# Editing a nanobody against CcmA

A tyrosine lay at the heart of the site, offering an aromatic ring for packing and a hydroxyl for hydrogen bonds. It belonged to the target, cell shape determination protein CcmA from a Halobacteriovoraceae bacterium, and all three binding loops (CDRs) of the starting nanobody met around it. Nothing was tested at the bench: all structures and effects on binding were computed.

Target sequence: MKESDFKSLNFTLLGKNSEYEGDLRISGDTVVNCRVKGTLTILDGAKLTLEREAFVEGSIYCQDIEIFGEVKGSISASGSMTVRASGRVSGIINAQNLSVYPGALLNIEGKAQDQTVS

Starting nanobody: QVQLVESGGGLVQAGGSLRLSCAASGRTSLIYAMGWFRQAPGKEREFVAAIERPGGRTYYADSVKGRFTISRDNAKNTVYLQMNSLKPEDTAVYYCAALLFPRPVTSEENYQYWGQGTQVTVSS

The predicted pose of the binder on its target:
């Protein structure tokens, strides 16, 4: 990877040794592996990945989201929501497509227009 | 489902003030932004103001900046439009709308839910 390739990357990682509280607005693909309390907004159609140690309490606004960790609150996704086997989601959701892997735990109120179980 | 109910419209003299309210019900935690749009007779509906839930950022059309103020009461799930220094050109049906996704708040096509509208008439 050239040095110029690093300068063009639009990517955010919130690592496991951090905690965040408040309203986060992020442009670019985002990986969360920590505790977040508040509002998490992913702009410009970028993808959000919640890794295994992620715990988000509050509201998420995004396009596409993949969940290995835990969410309590609300998720408003304009595209695909994928809950992997380790994923835990409780609260209110809105997603255009919902994919739920065996082992995922969902305690939710919401609608999805397309639902896939793997 | 989100339902929106506007109130506070009416007849007022130029230079006067009105406060519009928009009460939201249903799955309101999904709302990213609430907006106000207006439509005068024979004209296309135009953006007036919007307020985002995250961080409370506000947006105004140039024609209303300095005269209108948008605010919200999260406990009541209600958004307000305080309209001061009203002009006859402000005469229109005002619509409240809800946007669920982080997309531009000024574009009416991005909004998923709409109220019924409330008439504001500003006389000379």

Residues are numbered sequentially along each chain, not by an antibody scheme, and every edit was made in the binder. The tyrosine, target Y61, sat on a surface formed mostly of strands. CDR1 reached toward target I92 and N94, CDR2 toward target D23 and R25, and CDR3 over target S76 to S78.

## 1. S29->K/R53->K/P54->K

Lysine replaced three binder residues. In CDR1, S29 had made backbone hydrogen bonds with target Y61 and S74. In CDR2, R53 had hydrogen-bonded to target S59 and Y61, while P54 rested against target T39 and Y61.

Predicted affinity was far lower than for the starting design. The binder could not be placed reliably, so its new contacts were unknown. Exchanging a rigid proline for a long, charged chain may have contributed, but the edits were not separated.

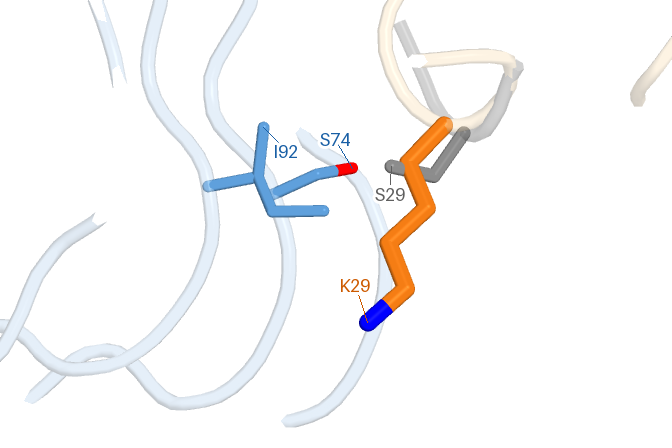
S29->K overlaid on the earlier pose, with the old side chain gray, the new one orange, and target S74 and I92 blue. Dashes in these pictures mark polar contacts in a single prediction; the text goes by what most predictions agree on, which may be fewer bonds.

## 2. S29->E/L99->G

S29, with its backbone bonds to target Y61 and S74, became glutamate. L99 in CDR3, which had no lasting contact with CcmA, became glycine.

This design came out ahead in the prediction, and both edits were carried forward. E29 kept the bond to target S74 and added packing against target I92, although its bond to target Y61 disappeared, as did the hydrogen bonds of binder R53. Glutamate's methylene groups may have suited the nonpolar isoleucine, or glycine may have let CDR3 settle differently.

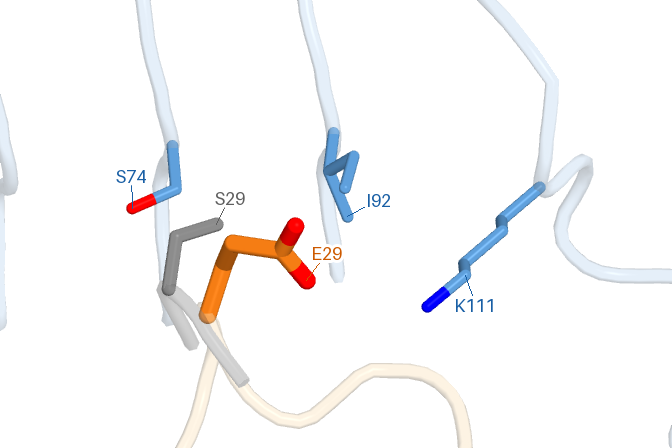
S29->E beside target S74, I92 and K111.

## 3. L30->I/L100->E

Isoleucine replaced L30, the CDR1 leucine nestled among target S76, I92 and N94. Glutamate replaced L100 in CDR3, which had a backbone hydrogen bond with target S76.

The pair was expected to reduce affinity sharply relative to the best design so far. No dependable binding arrangement emerged. Isoleucine branches closer to the backbone than leucine, and glutamate is costly to shield from water, so either could have disturbed this patch.

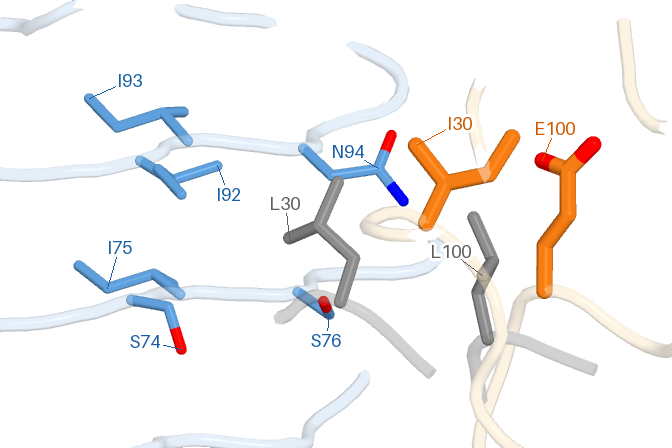
L30->I/L100->E near target S76, I92 and N94.

## 4. Y32->F

This edit removed the hydroxyl from Y32 in CDR1. The tyrosine had hydrogen-bonded to target R25 and leaned against target T41 and Y61.

Predicted affinity was higher, and F32 joined E29 and G99 in the best design so far. The ring kept its packing partners while the hydrogen bond vanished. A polar group must give up water to bond across an interface, and this hydroxyl may not have repaid that cost.

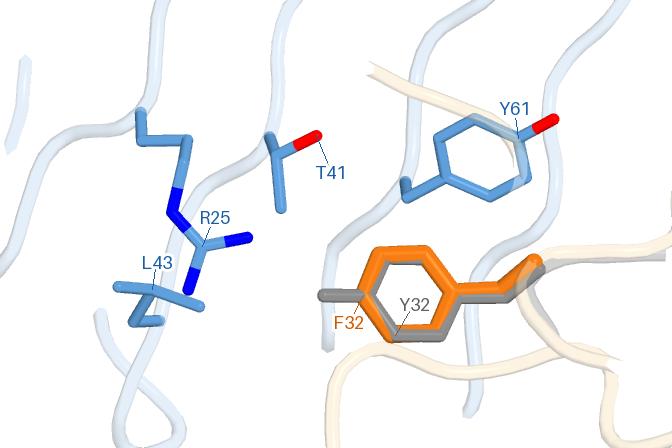
Y32->F among target R25, T41, L43 and Y61.

## 5. E29->L/R103->Q

Leucine took the place of E29, which had touched target I92 and made a backbone bond with target S74. Glutamine replaced R103 in CDR3, by then hydrogen-bonded to target S78.

The prediction put this design far behind the best design so far. Its placement was too uncertain for contacts to explain why. Leucine might seem a natural neighbour for an isoleucine, but added hydrophobicity offered no guarantee of a fit.

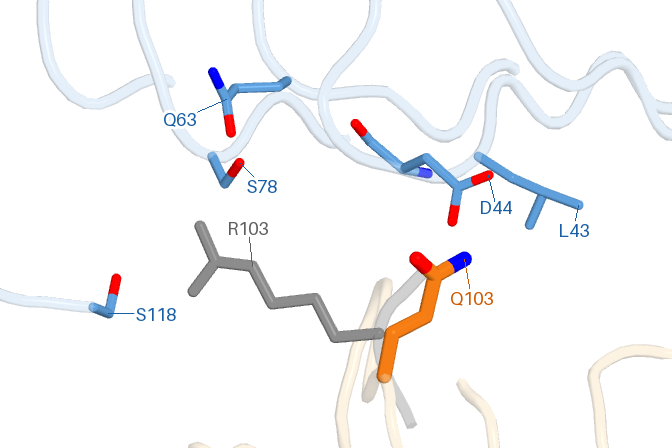
R103->Q overlaid on the earlier pose, near target L43, Q63 and S78.

## 6. E52->T

E52 in CDR2, which had formed a salt bridge with target R25, was changed to the shorter, neutral threonine.

Predicted affinity was lower, so glutamate stayed. T52 made no consistent contact with CcmA, and a new backbone bond between binder L30 and target S76 did not compensate. Because this edit stood alone, the missing charge pair was the likeliest cause.

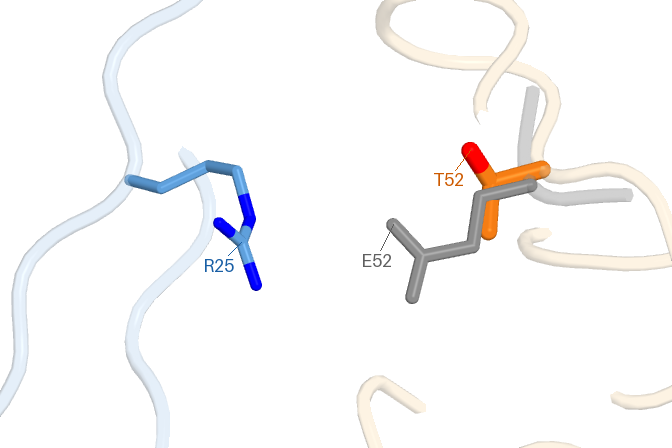
E52->T with target R25.

## 7. P54->L/Y59->S

Both edits fell in CDR2. Leucine replaced P54, which had lain against target T39 and Y61, and serine replaced binder Y59, which had only grazed target R25.

Together they were expected to reduce affinity greatly. L54 still reached target T39 but lost the central tyrosine, and binder S59 had no stable partner. Proline's compact ring may have both fitted the surface and shaped the loop, though removing the bulk of Y59 could also have mattered.

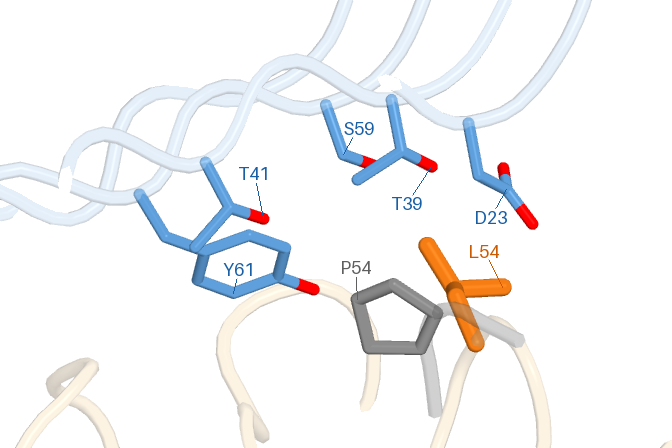
P54->L near target D23, T39 and Y61.

## 8. E52->Y

Tyrosine was substituted for E52, the salt-bridge partner of target R25.

This design came out far behind in the prediction. Aromatic rings can stack against arginine, but Y52 found no lasting contact with the target. Taken with the threonine result, this suggested that the negative charge was useful, and that a bulky replacement carried an extra penalty.

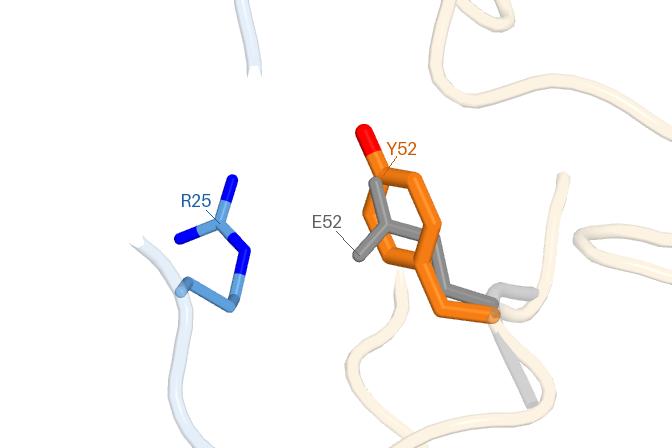
E52->Y with target R25.

## 9. L30->I/R103->G

L30, in contact with target S76, I92, I93 and N94, became isoleucine. R103, hydrogen-bonded to target S78, became glycine.

Compared with the best design so far, predicted affinity was lower. I30 retained only target N94, and G103 no longer engaged CcmA. The shrunken contact suggested that leucine's shape mattered, since the two isomers are similarly hydrophobic. The lost hydrogen bond or a looser CDR3 may have shared responsibility.

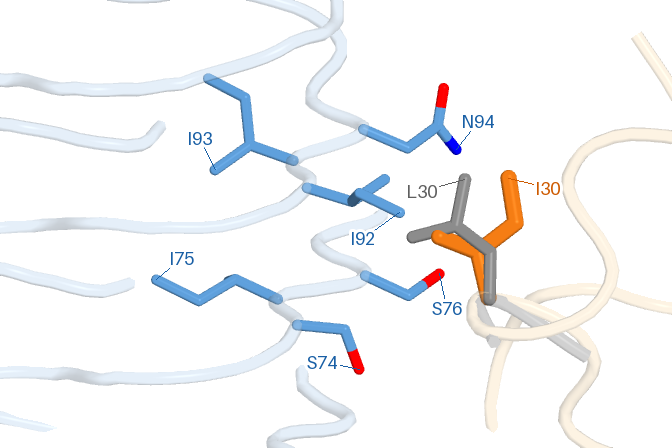
L30->I beside target S76, I92, I93 and N94.

## 10. E52->D/F101->S

Aspartate replaced E52, shortening the acid paired with target R25. Serine replaced F101, whose ring in CDR3 had covered target S76, A77 and S78.

Predicted affinity was much lower. D52 preserved the salt bridge, whereas S101 merely brushed target S78. Binder P54 also lost target Y61, and binder R103 lost its hydrogen bond, despite new contacts from binder E29, L30 and R53. Loss of the broad aromatic surface was a plausible cause, but the shorter acid could also have pulled CDR2 out of position.

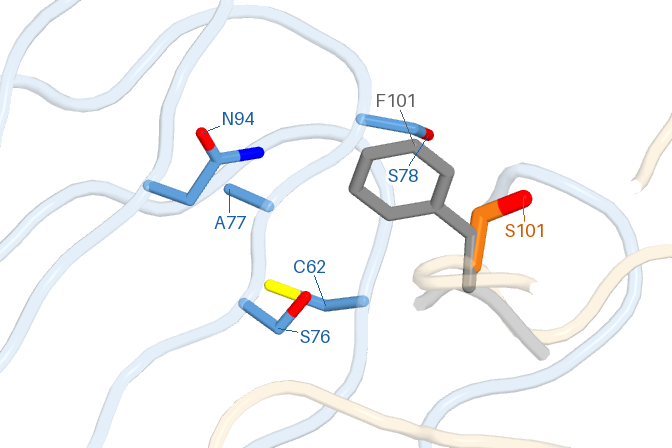
F101->S over target S76, A77 and S78.

## 11. R57->I

Isoleucine replaced R57 in CDR2. The arginine had lain against target R25, bringing two positive charges close together.

Predicted affinity was essentially unchanged, and the edit was not kept. I57 maintained the packing without the like charge. Apparently the repulsion had cost little, or relieving it was offset by a less suitable shape.

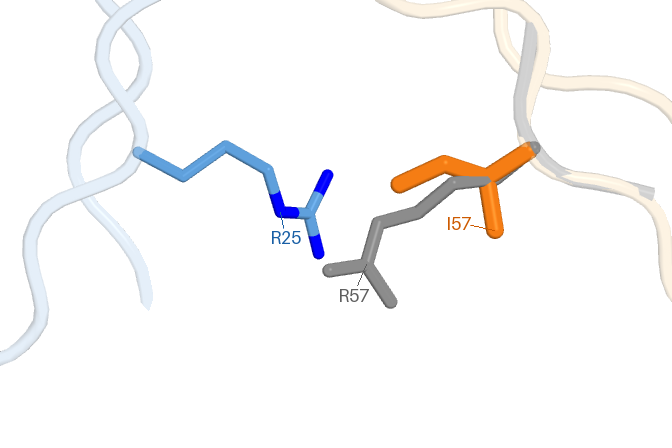
R57->I with target R25.

## 12. L30->N/F32->M/G55->N

Asparagine replaced L30, which had sat against target S76 and I92 to N94, and methionine replaced F32, the ring on target T41 and Y61. In CDR2, G55 also became asparagine; it had made a backbone bond with target D23.

The design fell far behind in the prediction, with no trustworthy geometry to inspect. It gave up a nonpolar side chain, a flat ring and glycine's backbone freedom at once, and any of these could have been costly.

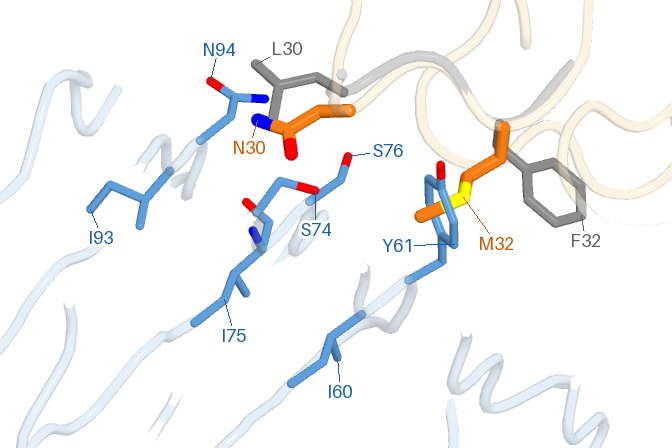
L30->N/F32->M overlaid on the earlier pose, near target Y61, S76 and N94.

## 13. E29->K/R53->Q

Lysine reversed the charge of E29, which had packed against target I92 and made a backbone bond with target S74. Glutamine replaced R53, by then only skimming target Y61.

The design came out about level in the prediction, leaving the best design so far in place. K29 kept the packing but not the bond, and Q53 remained marginal. Unless the edits cancelled each other, neither original charge was essential. That also pointed suspicion in design 1 toward the CDR2 lysines, especially P54->K.

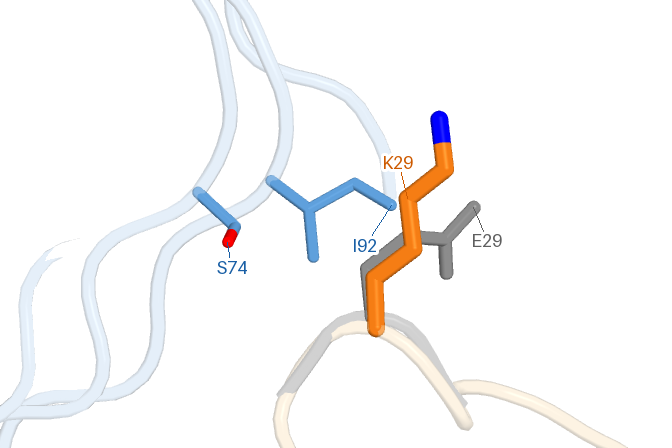
E29->K beside target S74 and I92.

## 14. L30->K/F101->I/R103->N

Lysine replaced L30 on the patch formed by target S76 and I92 to N94. In CDR3, isoleucine replaced F101, which had spanned target S76 to S78, and asparagine replaced R103, the hydrogen-bond partner of target S78.

These edits were expected to reduce affinity severely. The modelled complex was too uncertain to assign contacts. A charge in place of the well-packed leucine and a smaller surface in place of the ring were both plausible liabilities.

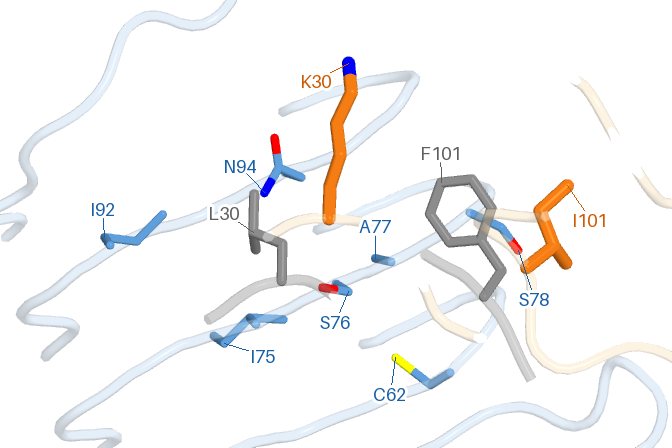
L30->K/F101->I near target S76, A77, S78, I92 and N94.

## 15. I31->L/F32->Y/L100->N

I31 in CDR1 became leucine and L100 became asparagine; they had made backbone bonds with target Y61 and S76, respectively. F32, resting on target T41 and Y61, reverted to tyrosine.

Predicted affinity was far lower than for the best design so far. Yet all those contacts survived, and Y32 regained its bond to target R25, so the contacts did not explain the drop. Undoing the edit of design 4 probably contributed, while the roles of the other two remained unresolved.

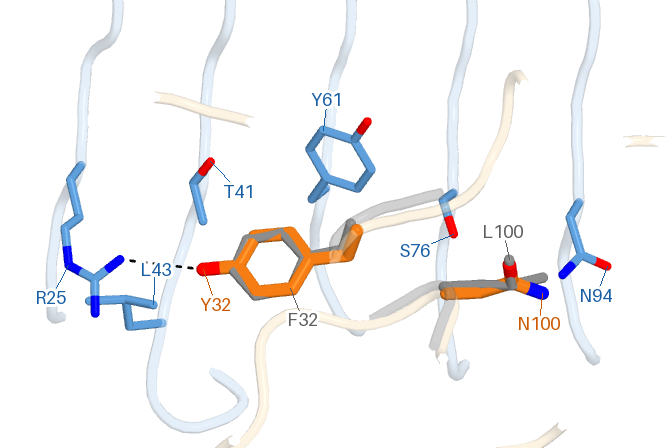
F32->Y/L100->N with target R25, T41, Y61 and S76.

## 16. R57->D

R57, which had packed against the like-charged target R25, became a short, negative aspartate.

The prediction placed this design far behind. D57 formed no salt bridge or other persistent contact. Binder P54 lost target T39 and Y61, which binder R53 touched instead, and binder G55 lost its bond to target D23. CDR2 appeared to have rearranged, perhaps because aspartate lacked the nonpolar reach of arginine or isoleucine, or because it repelled binder E52.

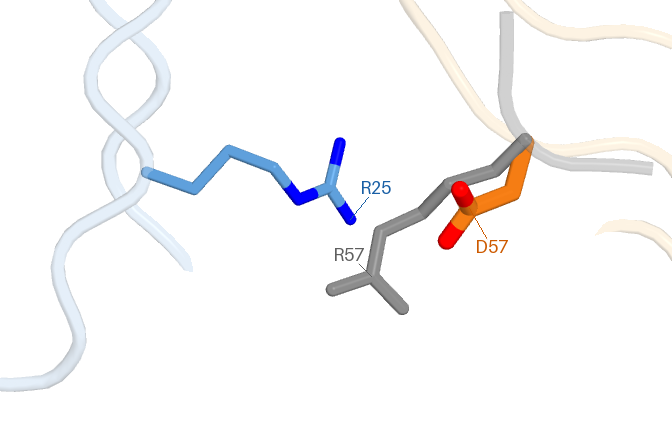
R57->D with target R25.

## 17. R27->Y/E29->P/R103->Q

In CDR1, tyrosine replaced R27, which had rested on target E109 and G110, and proline replaced E29, the neighbour of target S74 and I92. Glutamine replaced R103, which had hydrogen-bonded to target S78.

The combination was expected to enhance affinity, and all three edits were kept. Y27 held the earlier contacts and added target I92. P29 also lay against that isoleucine, with backbone bonds to target Y61 and S74. Binder L30 gained a backbone bond with target S76 and binder L100 reached target N94, while Q103 only grazed target S78.

The aromatic ring may have extended the packing while proline steadied CDR1, though no edit was tested alone. R103->Q was tolerated here, making E29->L the likelier problem in design 5.

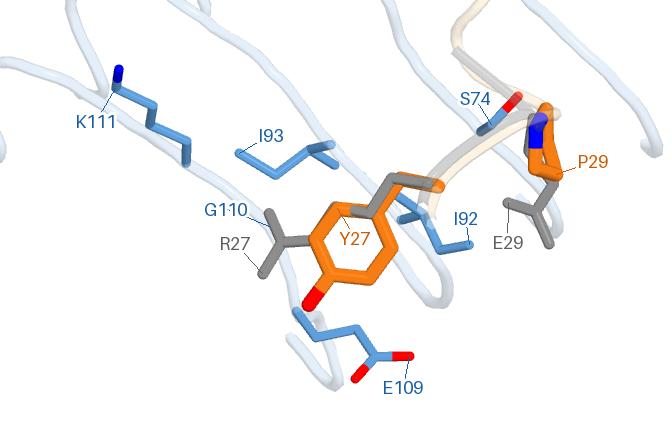
R27->Y/E29->P beside target S74, I92, E109 and G110.

## The resulting nanobody and what CcmA favored

Design 17 was the best overall, with predicted affinity far higher than at the start. It carried R27->Y/S29->P/Y32->F/L99->G/R103->Q.

Final nanobody: QVQLVESGGGLVQAGGSLRLSCAASGYTPLIFAMGWFRQAPGKEREFVAAIERPGGRTYYADSVKGRFTISRDNAKNTVYLQMNSLKPEDTAVYYCAAGLFPQPVTSEENYQYWGQGTQVTVSS

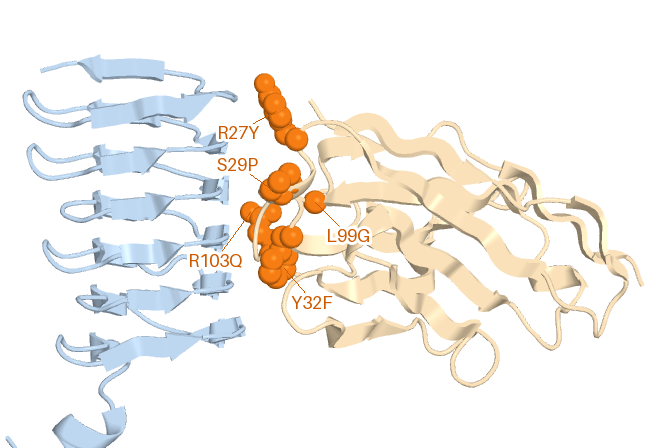
The final complex, with the target pale blue, the binder pale orange, and side chains that differ from the start as orange spheres.

The final interface was predicted with confidence. Around target Y61 and the nearby threonines, the predictions favored nonpolar rings: phenylalanine over tyrosine at binder position 32, and probably proline at 54, alongside the unedited P102. Around target I92 they favored binder Y27, P29 and L30 as a group, and over target S76 to S78, the aromatic F101.

For target R25, the predictions favored an acid at binder position 52 and a side chain able to pack at 57, either arginine or isoleucine. The clearest edits to avoid were threonine or tyrosine at 52 and aspartate at 57. Every design that replaced binder L30, P54, L100 or F101 also had lower predicted affinity, although always with other edits present. Overall, the predictions favored preserving close packing and the existing salt bridge over adding a hydroxyl or a seemingly complementary charge.